Scientist: The target is 7,8-dihydroneopterin aldolase, with this sequence: MDIVYIRDLRIDTIIGIYDWEREVRQTVSIDLEMATDIRQAAATDDIQYALNYKAVSKRLISYVENRNALLVETLAEELAALIREEFQVPWLRLRLSKPGAVRGSRDVGLIIERGTKPAQASSE

The starting design is a 91-residue minibinder: EEWTVTLNKKGELLVQNVKRPERYIYLRADLKEKRIFIFEHGHQISVSEKLVLESMKKLVKIFVKDEKQRKKINKKVEEAVKIILELIAKQ

Predicted starting complex, target first:
């Protein structure tokens, strides 16, 4: 099954449980993989049949900028549900990370998968 | 209490209490990744270029209670952040 993806979408938000974190906007990073079927869009060369990753990106930005969640877990769950429901995505994989949050690490975060990945035909 | 503000060639900015050096705010730029990190008491966050000065001023307000000192520190921080942003832009 085909994947449409967004990588390293950087968004400023309030996230974290410490008092000073509630006062300062942090940059988080989102990677998103969405299961889709590109064949109808490709066969017709018609944008109306393509998954609108630009609209997905705008929706992620507006939601995250204004959500001000305490936990990355909460934010990730809400984003997954929102994208699956509003864009009718059957399966997605979402990485939500805080770059450099632990000294010596590149980033720290979580990866979730939600929904049912359509069956692969390549190896039956 | 007196505070120092120092900036090195690598784009590392330190705002530190003179008598209690464990009380500090540290800003580090990763010039290759174009990321800015602010560190306080074992906790680090990433901040955007457009918000870094505002973020530093909020942290200075939290940790430096004297308004006259805040004004002096913030002026030096503003100068340092301009330099850091120029270093990032040159990458």

Where do they meet?

Colleague: Every structure and binding effect here comes from computation, not measurement. The binder's fifth strand pairs with the target through a backbone hydrogen bond from S46 to target T27. Binder I45, on that strand, and L59 and I62, on the first helix, gather around target W20. Binder R35 and F37 rest on target P99.

Scientist: Call the best design so far the parent sequence, and compare each trial with it. What does H to W at position 43 do?

Colleague: It is predicted to be neutral. Binder H43, on the fifth strand, lies against target Y18, W20 and E21 and hydrogen-bonds to E21. Tryptophan keeps only the W20 contact, and binder R35 loses its salt bridge to target D8. Neither polar link appears essential.

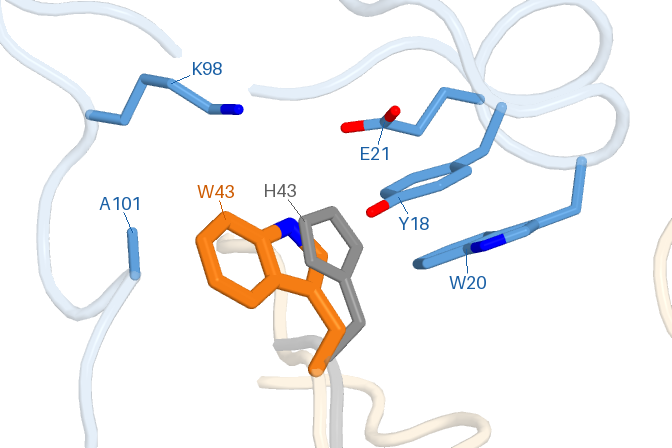
H to W at position 43, with the old side chain gray, the new one orange, and target residues including Y18, W20 and E21 blue. Here and below, any dashes link polar atoms that lie close in one sampled model; the text counts only contacts that most of the models share.

Scientist: What about I to L at position 45?

Colleague: Computed binding goes down. Isoleucine fits against target W20, V24 and Q26, whereas the leucine variant cannot be placed reliably. Both are hydrophobic and equal in size, so shape may matter here.

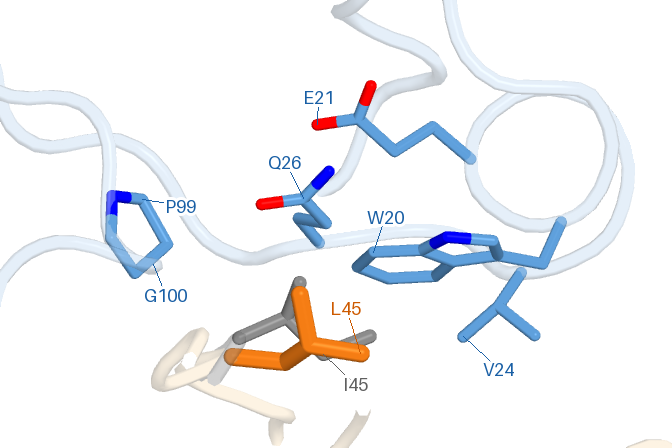
I to L at position 45, near target W20, V24 and Q26.

Scientist: And H to M at position 43?

Colleague: Computed binding holds steady. Methionine retains histidine's packing on target Y18 and W20 but lets go of E21. As with tryptophan, covering some aromatic surface seems sufficient.

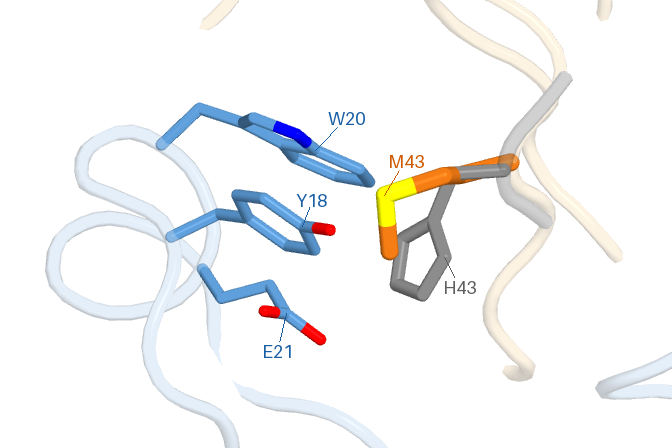
H to M at position 43, beside target Y18, W20 and E21.

Scientist: Next along the strand, how does Q to Y at position 44 fare?

Colleague: It is expected neither to help nor to hurt. Glutamine touches target G100 and hydrogen-bonds to its backbone, while tyrosine leans on target R103 instead. One interaction may compensate for the other.

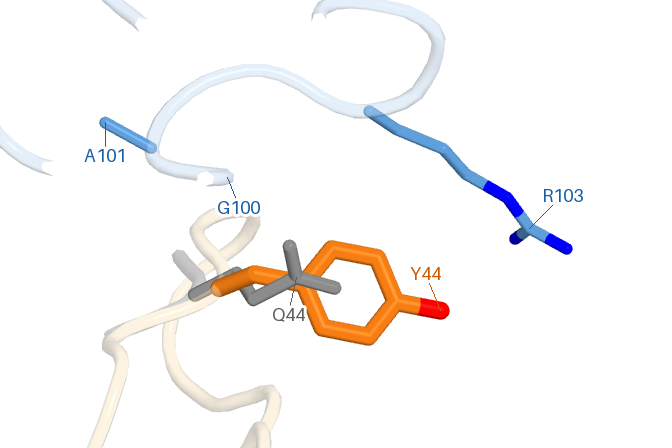
Q to Y at position 44, with target G100, A101 and R103.

Scientist: What happens with R to F at position 35, on the fourth strand?

Colleague: The edit is predicted to be neutral. Both residues pack against target R10 and P99. Phenylalanine gives up the salt bridge to target D8 but also removes a positive charge near R10, plausibly an even trade. Binder E33 gains a backbone hydrogen bond to R10.

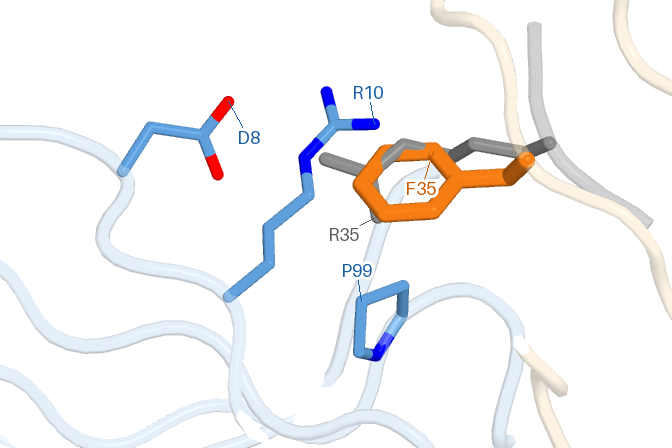
R to F at position 35, near target D8, R10 and P99.

Scientist: And E to D at position 33, in the nearby loop?

Colleague: Computed binding is about the same. Glutamate forms a salt bridge with target R106. With the shorter aspartate, a backbone hydrogen bond to target R10 appears instead, so that bridge looks replaceable.

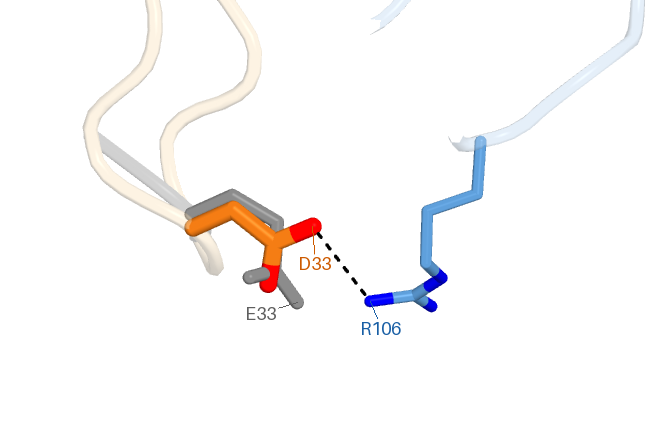
E to D at position 33, with target R106.

Scientist: What does V to R at position 47 do?

Colleague: It makes a far poorer predicted binder. Valine, on the fifth strand, only grazes target V24, R25 and T27. The arginine variant has no dependable modelled arrangement, but a long, positive side chain might crowd the strand pairing or repel R25.

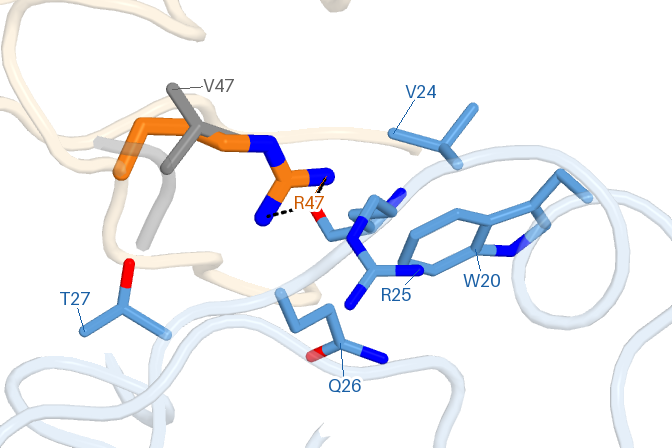
V to R at position 47, near target V24, R25 and T27.

Scientist: How about R to W at position 35?

Colleague: Computed binding hardly moves. Tryptophan loses the bridge to target D8, keeps R10 and P99, and reaches T27 and S29. Binder E33 and K34 gain backbone hydrogen bonds to target R10, and binder S46 adds a bond to the backbone of T27, while binder I45 slips off target V24. Extra contacts need not improve predicted binding.

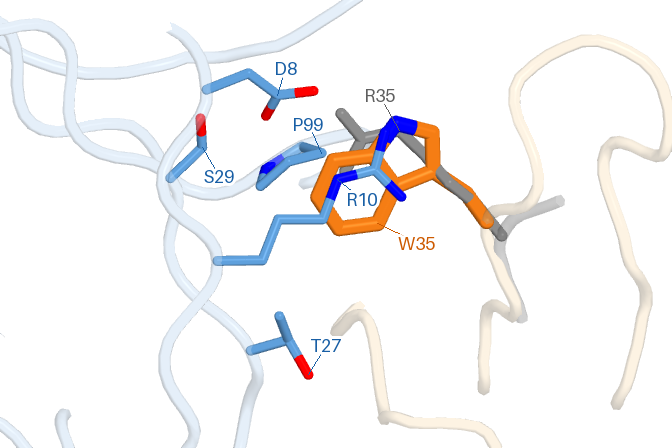
R to W at position 35, with target R10, T27, S29 and P99.

Scientist: In the first helix, what comes of S to F at position 55?

Colleague: It is expected to hurt. Serine just brushes target V24 and R25, and no trustworthy placement emerges with phenylalanine. There may be too little room for a ring.

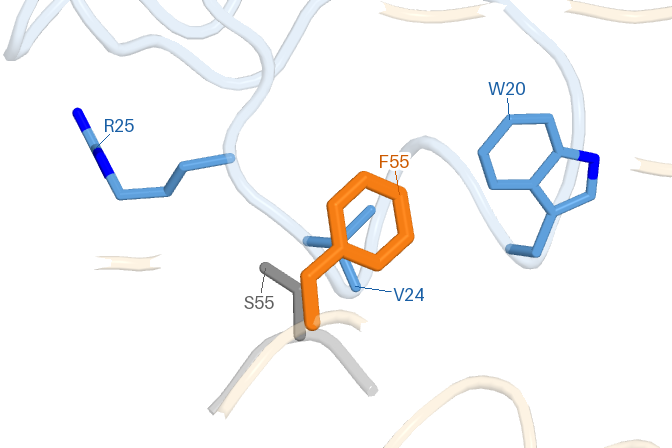
S to F at position 55, near target W20, V24 and R25.

Scientist: And I to H at position 45?

Colleague: This variant is less likely to bind, by the model, so the starting design remains the parent sequence. Its geometry is uncertain, but a flat, polar ring may be a poor substitute for isoleucine against target W20, V24 and Q26.

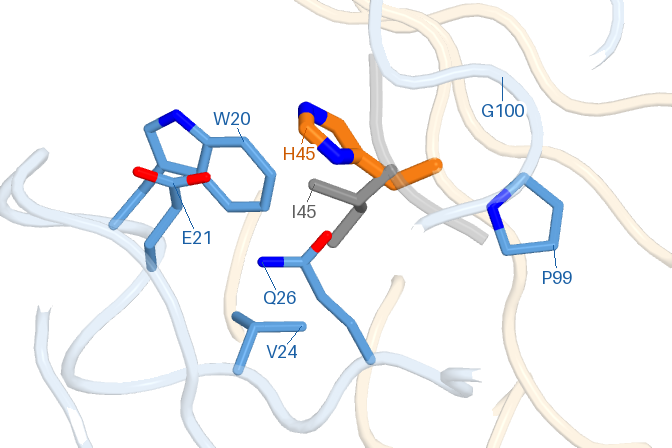
I to H at position 45, beside target W20, V24 and Q26.

Scientist: What about S to M at position 46?

Colleague: Computed binding goes up, and this becomes the parent sequence. Methionine preserves the backbone hydrogen bond with target T27 and adds packing against T27 and P99. Its long, nonpolar side chain probably covers surface that serine cannot reach. That apparently outweighs the changes elsewhere: binder R35 loses its bridge to target D8 and nears the like-charged target R106, and binder S48 loses its backbone bond to T27.

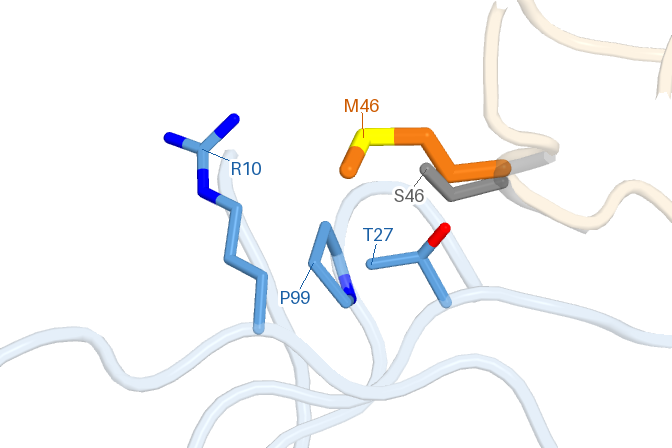
S to M at position 46, with target R10, T27 and P99.

Scientist: How does S to G at position 48 fare?

Colleague: It is predicted to be deleterious, so serine stays. In the loop after the fifth strand, serine hydrogen-bonds to target D12, whereas glycine makes only glancing contact with D12 and T27. The missing hydroxyl, a looser loop, or both could be responsible.

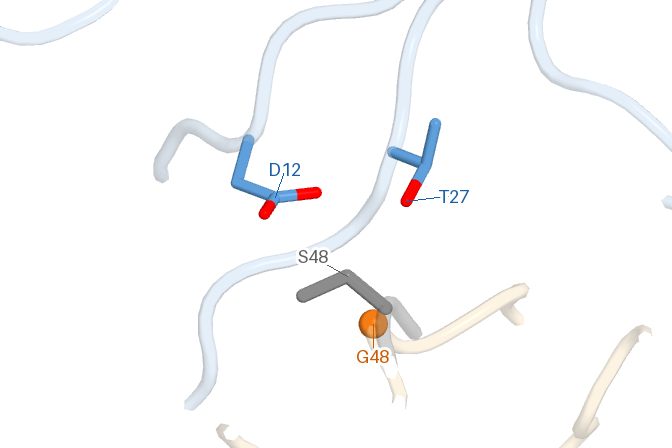
S to G at position 48, near target D12 and T27.

Scientist: On the fourth strand, what does E to V at position 40 do?

Colleague: It gives a far better predicted binder and joins M46 in the parent sequence. Both side chains touch target W20, but valine offers the ring a wholly nonpolar neighbour, probably avoiding the cost of partly burying a charge. Binder F63 now reaches W20 too, although binder I45 loses touch with target V24.

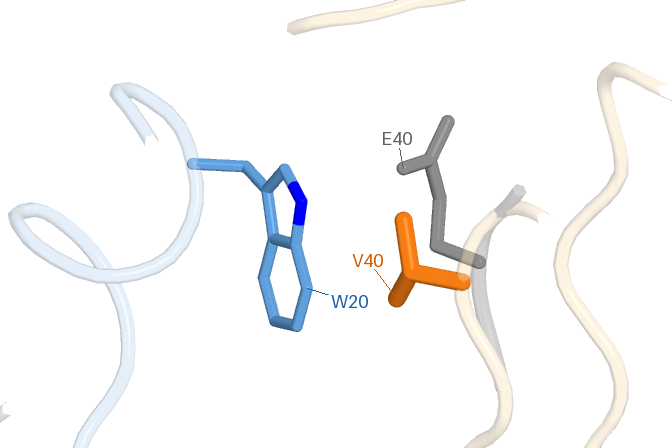
E to V at position 40, beside target W20.

Scientist: And H to V at position 43?

Colleague: The edit is predicted to be neutral and is not kept. In this parent sequence, histidine hydrogen-bonds to target Y18 and rests on Y18 and W20. Valine keeps the packing without the bond, and binder K58 picks up target V24. Again, histidine's polar contact looks dispensable.

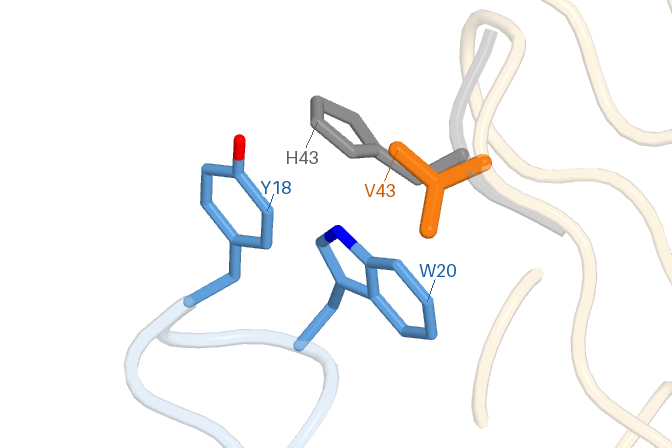
H to V at position 43, with target Y18 and W20.

Scientist: What happens with I to R at position 45?

Colleague: Computed binding stays level, and isoleucine remains. Arginine maintains the contacts with target W20 and Q26 and adds a salt bridge to target E21. It also sits near the positive target K98, and binder H43 loses its hydrogen bond to target Y18, so gains and losses may cancel. Isoleucine is evidently not the only workable shape, though the leucine and histidine trials use a different parent sequence, which limits the comparison.

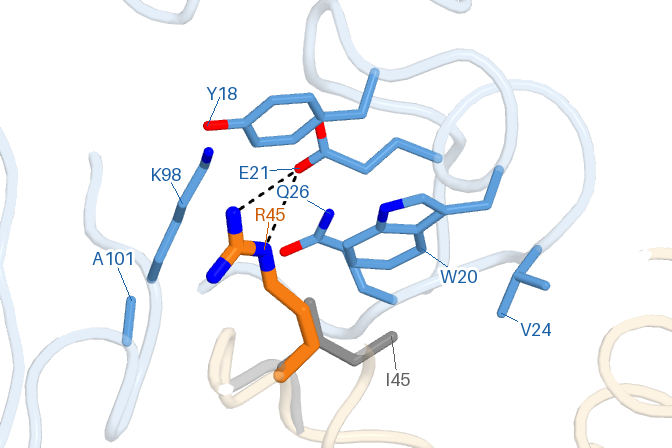
I to R at position 45, near target W20, E21, Q26 and K98.

Scientist: How about S to N at position 48?

Colleague: The variant is about as likely to bind, by the model, and the parent sequence is unchanged. Asparagine hydrogen-bonds to target D12, as serine does, and also packs against it. Together with the glycine trial, this suggests that the bond matters more than which residue supplies it.

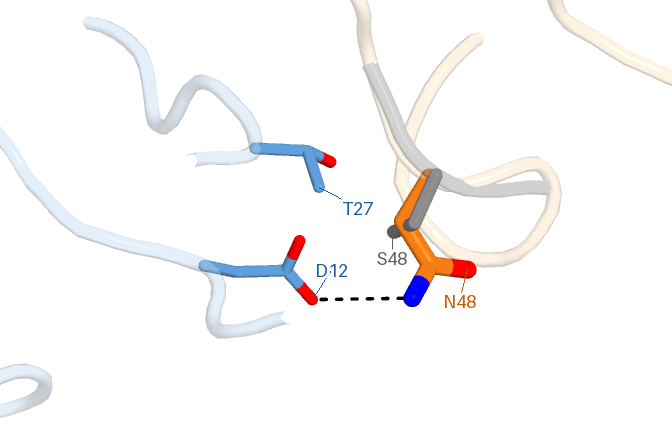
S to N at position 48, beside target D12 and T27.

Scientist: What does F to D at position 39 do?

Colleague: It is predicted to be beneficial and is carried forward. Phenylalanine, on the fourth strand, has no consistent contact with the target, while aspartate forms a salt bridge with target R103. That pairing of opposite charges probably explains the gain. Meanwhile, binder K58 settles against target V24, and binder Q44 loses its packing on target G100.

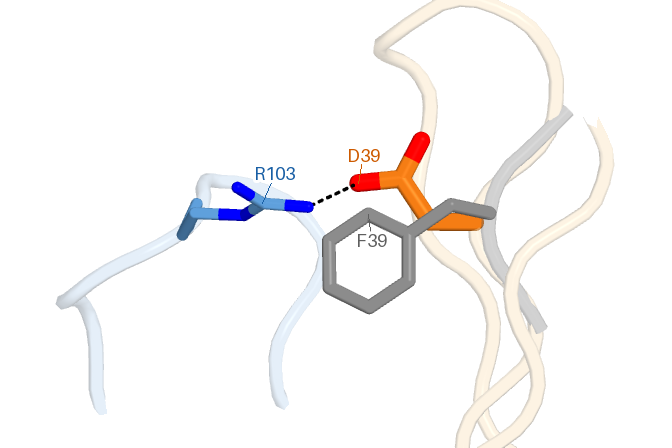
F to D at position 39, with target R103.

Scientist: Which design comes out best overall?

Colleague: The one combining F to D at position 39, E to V at position 40 and S to M at position 46. It is a far better predicted binder than the start, and its interface is modelled with confidence. Its sequence is: EEWTVTLNKKGELLVQNVKRPERYIYLRADLKEKRIFIDVHGHQIMVSEKLVLESMKKLVKIFVKDEKQRKKINKKVEEAVKIILELIAKQ

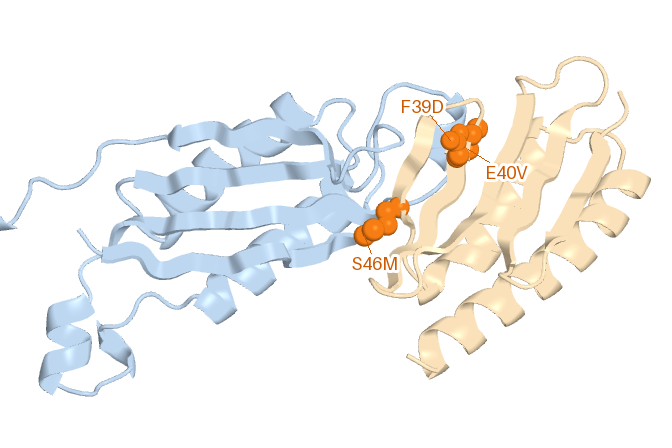
The whole final complex, with the target pale blue, the binder pale orange, and the changed side chains D39, V40 and M46 as orange spheres.

Scientist: So what does this target want from a binder?

Colleague: The predictions favor a largely nonpolar surround for target W20, built from binder V40, I45, L59, I62 and F63. They favor backbone pairing with target T27, with a long hydrophobic side chain at binder position 46 reaching target P99. Among polar contacts, they favor an acidic residue at binder position 39 facing target R103, and a hydrogen-bonding residue at binder position 48 facing target D12. Binder positions 33, 35, 43 and 44 tolerate the edits tried.

The predictions argue against glutamate at binder position 40, glycine at 48, and leucine or histidine at 45, at least in the starting design. They also disfavor bulky replacements such as arginine at 47 and phenylalanine at 55, where light contact with the target need not mean spare room.